# Fitting a minibinder to an SCP2 domain

The site on this SCP2 domain-containing protein from Pseudomonadota mixes hydrophobic side chains, charges of both signs and exposed backbone groups. A binder has to cover the nonpolar surface while compensating the polar groups it takes away from water.

Target sequence: MTPPDRFARLPRLLAADADLMRRGHWLTVECRIDIGAEPFFLSISAGAIANLDRGLRLMRSTAFTFRAAEEAWARYWEPIPKPGWHDLFALTKRGAASMEGDLRPLLQNLQYFKDLLALPRLAQGA

Starting binder, 64 residues: SERLDELEREIEDAASRGDEDAAVDAAIKYLEQLAEEDGFEFTPEQKARFERIIRRGWRALLEQ

Modelled complex:
Amino acid sequence: MTPPDRFARLPRLLAADADLMRRGHWLTVECRIDIGAEPFFLSISAGAIANLDRGLRLMRSTAFTFRAAEEAWARYWEPIPKPGWHDLFALTKRGAASMEGDLRPLLQNLQYFKDLLALPRLAQGA
Amino acid sequence: SERLDELEREIEDAASRGDEDAAVDAAIKYLEQLAEEDGFEFTPEQKARFERIIRRGWRALLEQ
């Protein structure tokens, strides 16, 4: 299963995690997550995923973008990732990941986003 | 780790109260702790780049 296909499962993965949704209860944000060349537009409403759109949306306004190469996400989503590939900030090493836009919602809810974006580790292959 | 979890909360708390300098400082400490736990260091240039990313992102909304 490709990294973009794994990420596309995020709504189902989060829906199965009531504790994580409760921890994000006060968070409503629009953000963009790039899996290599594939942008995903993620709408979070009160800690739940209201929508996940795969593919470029030219007129979509988002607070921030977190972007990493497809291979970086593949390593990040291993069941037990290796050091340097296991943490979103570690991925920001030169060339692996980048962040842009209004980062305040991300920083205000850092533990929520780290747990949210790690959920694809729970997806079984194919 | 317990130390990384504490630093995450420090970042979140600083960001929630609007304290840019405290948020950046806590984020840098987070990176340093992460590198220590993994047995390597980020270079000064890597830390400076990360700081610029956080500060730019902090101010992006104000520039609209």

All structures and outcomes here are computed predictions, and no binding was measured. Each design edits the parent, the best binder so far. Edited positions always belong to the binder, and residues numbered above 64 to the target.

## 1. Position 57

Q: What does G to K at position 57, in helix 3, do?

A: Predicted affinity falls. G57 forms a backbone-to-backbone hydrogen bond with target L103, whereas the lysine design cannot be placed reliably. A side chain probably obstructs this close approach.

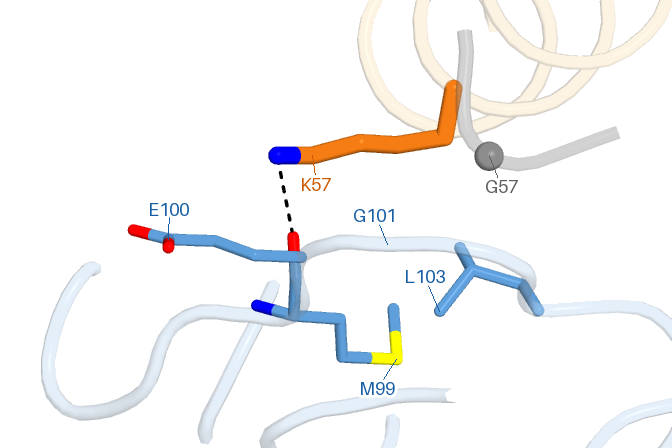
G to K at position 57 near target M99, G101 and L103, with the old residue gray, the new orange and the target's blue. The close-ups each come from a single predicted structure, whose polar contacts are dashed; the text follows the consensus of the predictions, so the two can differ.

## 2. Position 34

Q: How does L to H at position 34, in helix 2, fare?

A: It scores below the parent. Leucine rests against target D87 and A90. Histidine hydrogen-bonds to H86 and D87 but leaves A90, and binder L61 loses contact with target R104. The new polar bonds apparently do not repay the lost packing.

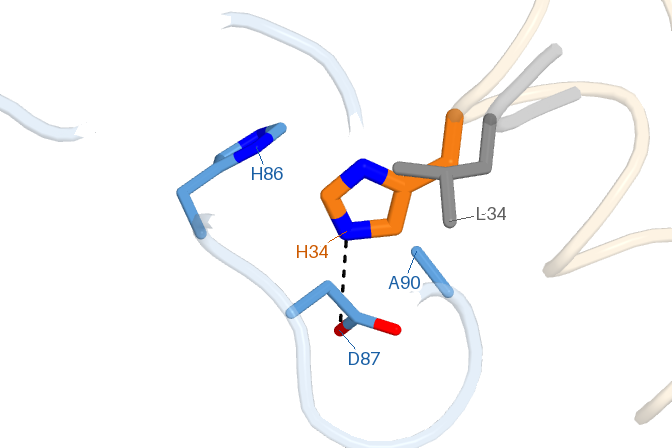
L to H at position 34, with target H86, D87 and A90.

## 3. Position 50

Q: What follows from F to N at position 50, in helix 3?

A: Predicted affinity falls sharply. The ring lies against target F89 and M99, and with asparagine the binding geometry becomes uncertain. A small polar amide is probably a poor partner for these hydrophobic side chains.

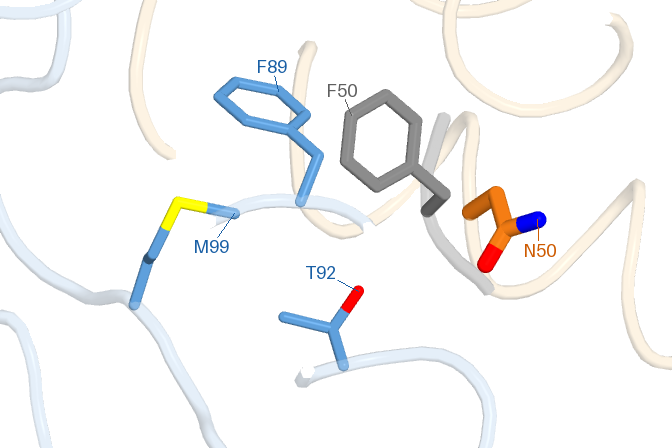
F to N at position 50, with target F89, T92 and M99.

## 4. Position 50

Q: And F to L at position 50?

A: This is predicted to weaken binding. Leucine gives up target F89 and M99 and only grazes T92. Hydrophobicity alone seems insufficient without the ring's reach and broad face.

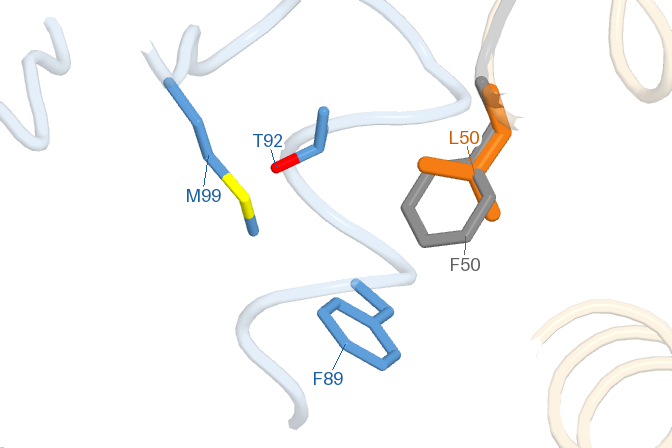
F to L at position 50, with target F89, T92 and M99.

## 5. Position 11

Q: What is the effect of I to T at position 11, in helix 1?

A: It is expected to reduce affinity. Isoleucine nestles against target L107 and L110, while threonine yields no dependable complex. It keeps the branched shape, but likely offers these leucines too little nonpolar surface.

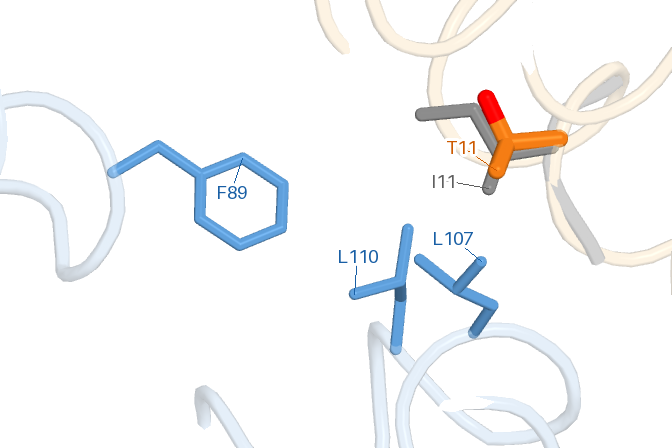
I to T at position 11, with target F89, L107 and L110.

## 6. Position 11

Q: How does I to E at position 11 compare with the parent?

A: It scores far below, with no trustworthy placement. Taking isoleucine's place beside target L107 and L110 would presumably strip water from a carboxylate without supplying a countercharge.

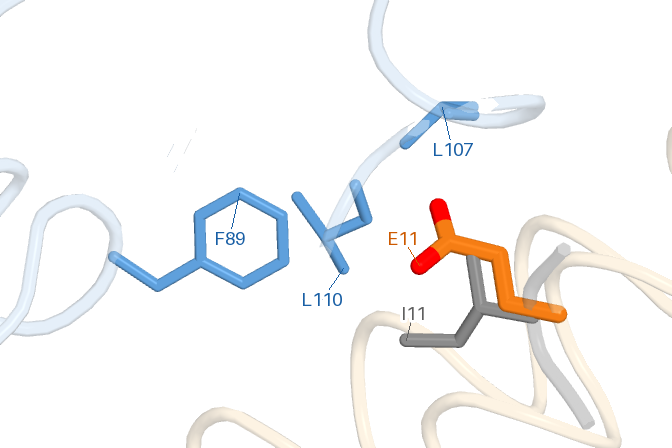
I to E at position 11, overlaid on the parent's pose near target F89, L107 and L110.

## 7. Position 15

Q: What happens with A to R at position 15, in helix 1?

A: The edit is predicted to be strongly deleterious. Alanine fits against target L107 and Q108, and its backbone hydrogen-bonds to Q108. Arginine leaves the docking uncertain, probably because it overfills a space suited to a methyl group.

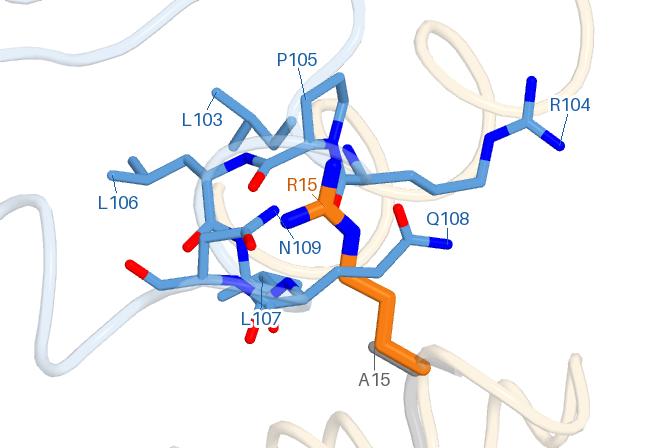
A to R at position 15, overlaid on the parent's pose near target R104, L107 and Q108.

## 8. Position 49

Q: What does R to E at position 49, in helix 3, do?

A: It is predicted to be neutral, and the parent stays. Arginine only brushes target T92 and A97, and glutamate finds no lasting partner. Although binder L31 loses contact with target F89, position 49 seems peripheral enough to accept either charge.

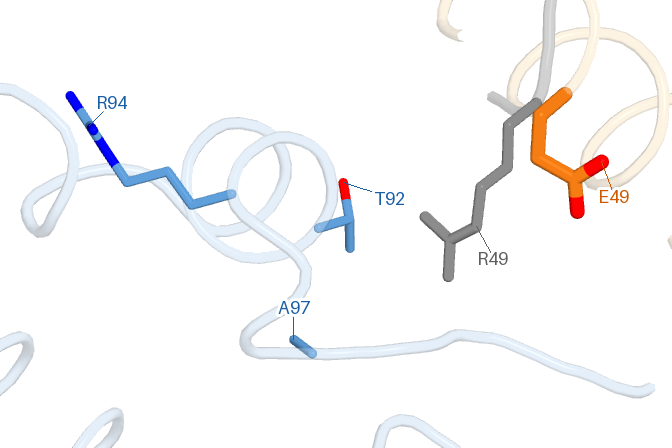
R to E at position 49, with target T92, R94 and A97.

## 9. Position 61

Q: How does L to G at position 61, in helix 3, fare?

A: Predicted affinity rises sharply, and this design becomes the parent. Leucine leans on target D102 and R104, whereas glycine hydrogen-bonds to R104 through its backbone. Binder F50 meanwhile loses contact with target M99. Glycine usually costs helix stability, but removing bulk beside these charged residues may let the helix settle closer.

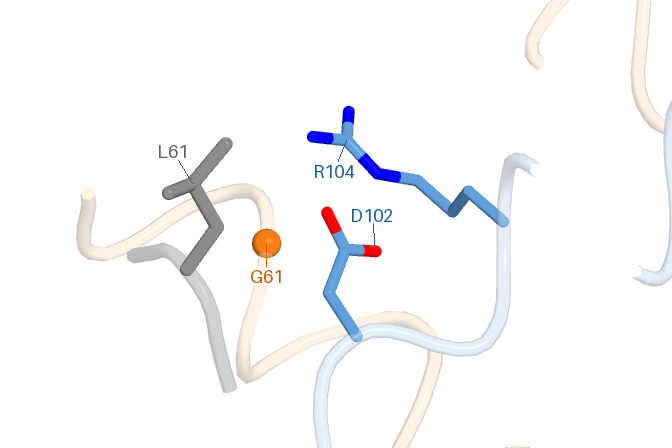
L to G at position 61, with target D102 and R104.

## 10. Position 57

Q: With G61 in place, what does G to E at position 57 do?

A: It is predicted to weaken binding greatly. Glycine's backbone bond to target L103 gives way to an uncertain arrangement. Both charges have now fared poorly here, which suggests a shortage of space.

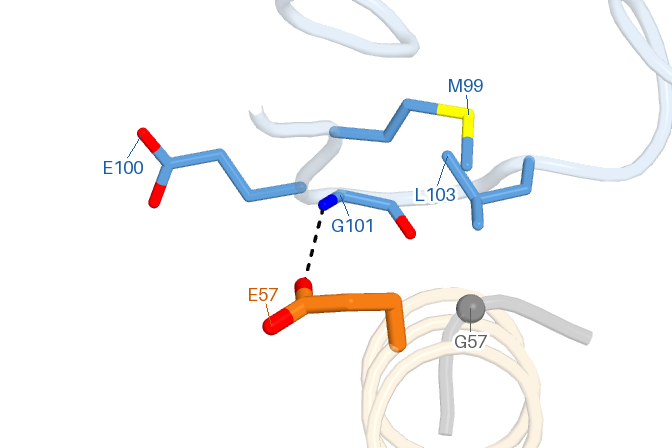
G to E at position 57, with target M99, E100, G101 and L103.

## 11. Position 57

Q: And G to V at position 57?

A: It scores far below the parent, again without a reliable geometry. Valine is uncharged, so the simplest inference covering all three replacements is that their side chains hold the backbone away from target L103.

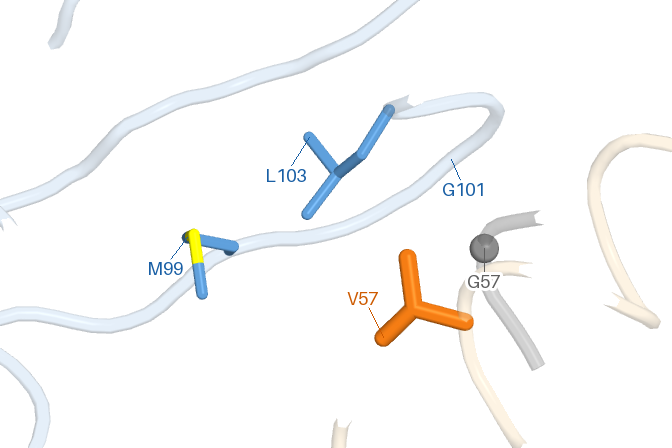
G to V at position 57, with target M99, G101 and L103.

## 12. Position 11

Q: What follows from I to Y at position 11?

A: Predicted affinity falls steeply, and the complex is poorly defined. Tyrosine is probably too bulky for the space isoleucine fills beside target L107 and L110. Together with threonine and glutamate, it suggests that both size and nonpolar character matter.

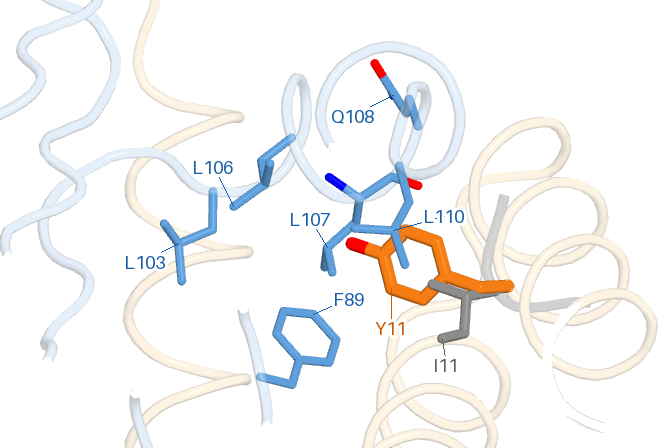
I to Y at position 11, overlaid on the parent's pose near target F89, L107 and L110.

## 13. Position 12

Q: What is the effect of E to Y at position 12, in helix 1?

A: It is expected to reduce affinity greatly. Glutamate lies along target Q108 through Q111 and hydrogen-bonds to the backbone of L110 and Q111. No convincing placement emerges for tyrosine, whose ring likely cannot reproduce the carboxylate's hold on backbone amides.

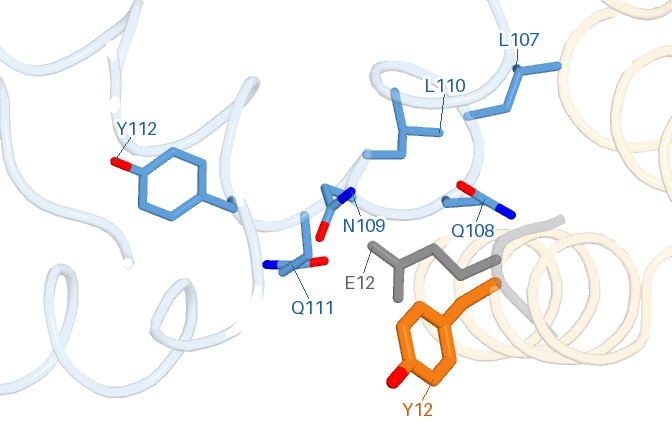
E to Y at position 12, with target Q108, N109, L110 and Q111.

## 14. Position 8

Q: What happens with E to N at position 8, in helix 1?

A: The edit is predicted to strengthen binding and is carried forward. Glutamate forms a salt bridge with target K114 but sits near the negative D87. Asparagine hydrogen-bonds to K114 and still touches L110 and Q111, though binder E12 loses its packing against Q111. Relief of repulsion plausibly outweighs the lost salt bridge.

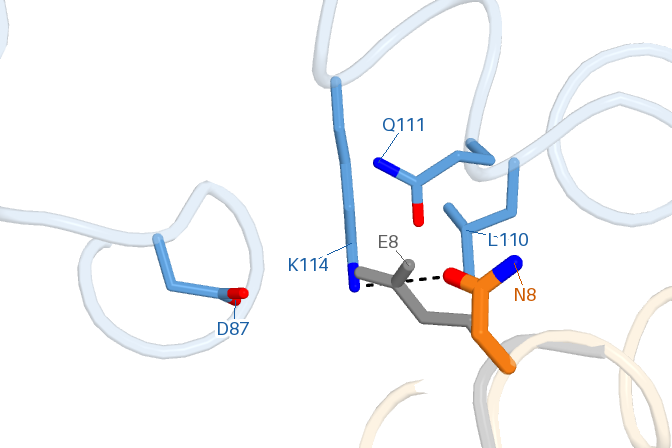
E to N at position 8, with target D87, L110, Q111 and K114.

## 15. Position 16

Q: How does S to E at position 16, in helix 1, fare?

A: It scores about level with the parent and is not kept. Both residues merely skim target Q108, so the added charge appears to have little to act on.

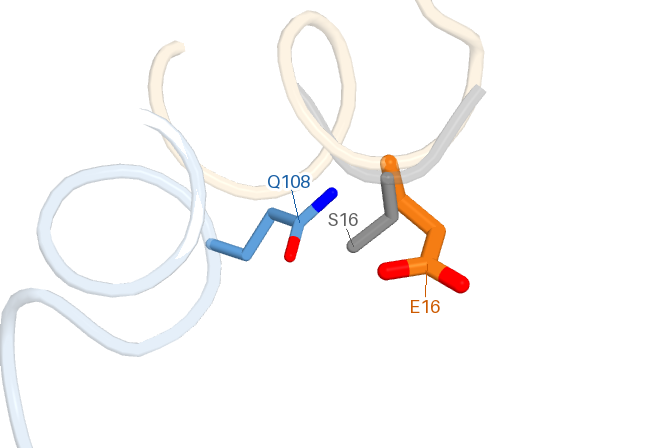
S to E at position 16, with target Q108.

## 16. Position 40

Q: What does F to E at position 40, in a loop, do?

A: It is expected to enhance affinity, giving a new parent. Phenylalanine rests on target K93, while glutamate forms salt bridges with both K93 and R94. K93 also gains packing from binder L31, a hydrogen bond from the backbone of binder E41, and another between its own backbone and binder Q46. Matching the positive patch seems to draw this region together.

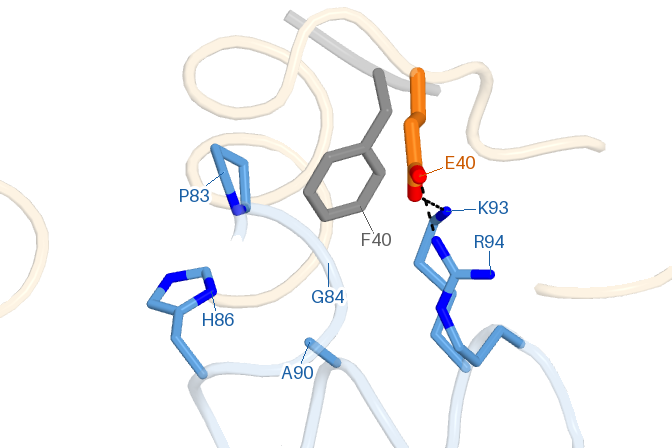
F to E at position 40, with target A90, K93 and R94.

## 17. Position 62

Q: What follows from L to D at position 62, in helix 3?

A: Predicted affinity is essentially unchanged, so the parent stays. Leucine hardly reaches target R104. Aspartate forms a salt bridge with it, and the backbone of binder W58 gains a hydrogen bond to it. However, binder G61 and Q46 lose their hydrogen bonds to target R104 and K93, respectively, so gains and losses may cancel.

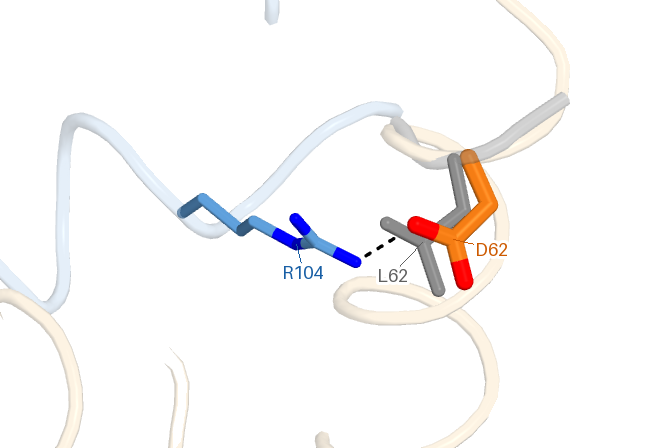
L to D at position 62, with target R104.

## What this target wants

The best design comes from design 16 and scores far above the start. It carries L to G at position 61, E to N at position 8 and F to E at position 40, and its interface is predicted with confidence.

Final sequence: SERLDELNREIEDAASRGDEDAAVDAAIKYLEQLAEEDGEEFTPEQKARFERIIRRGWRAGLEQ

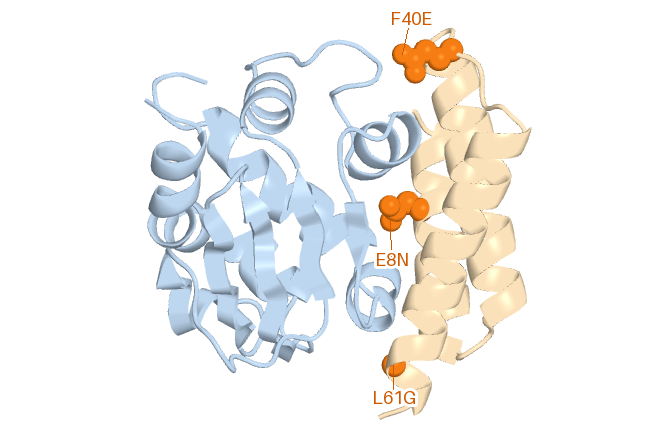
The final complex, with the target pale blue, the binder pale orange and the side chains that differ from the start as orange spheres.

The predictions favor closely fitted hydrophobic side chains: binder I11 against target L107 and L110, aromatic F50 against F89 and M99, and L34 against A90. Binder Y30, L31, I53, I54 and W58 also line the modelled interface, but were not varied.

Where the chains come close, they favor small binder residues: A15 beside target L107 and Q108, G57 at L103 and G61 at R104. Among polar binder residues, they favor E12 for the backbone of target L110 and Q111, neutral N8 near D87 and K114, and acidic E40 facing K93 and R94.

They argue against bulk at positions 15, 57 and 61, polar replacements at 11, 34 and 50, a smaller side chain at 50, tyrosine at 11 or 12, and negative charge at 8. Adding acids at the peripheral positions 16, 49 and 62 brings no predicted gain.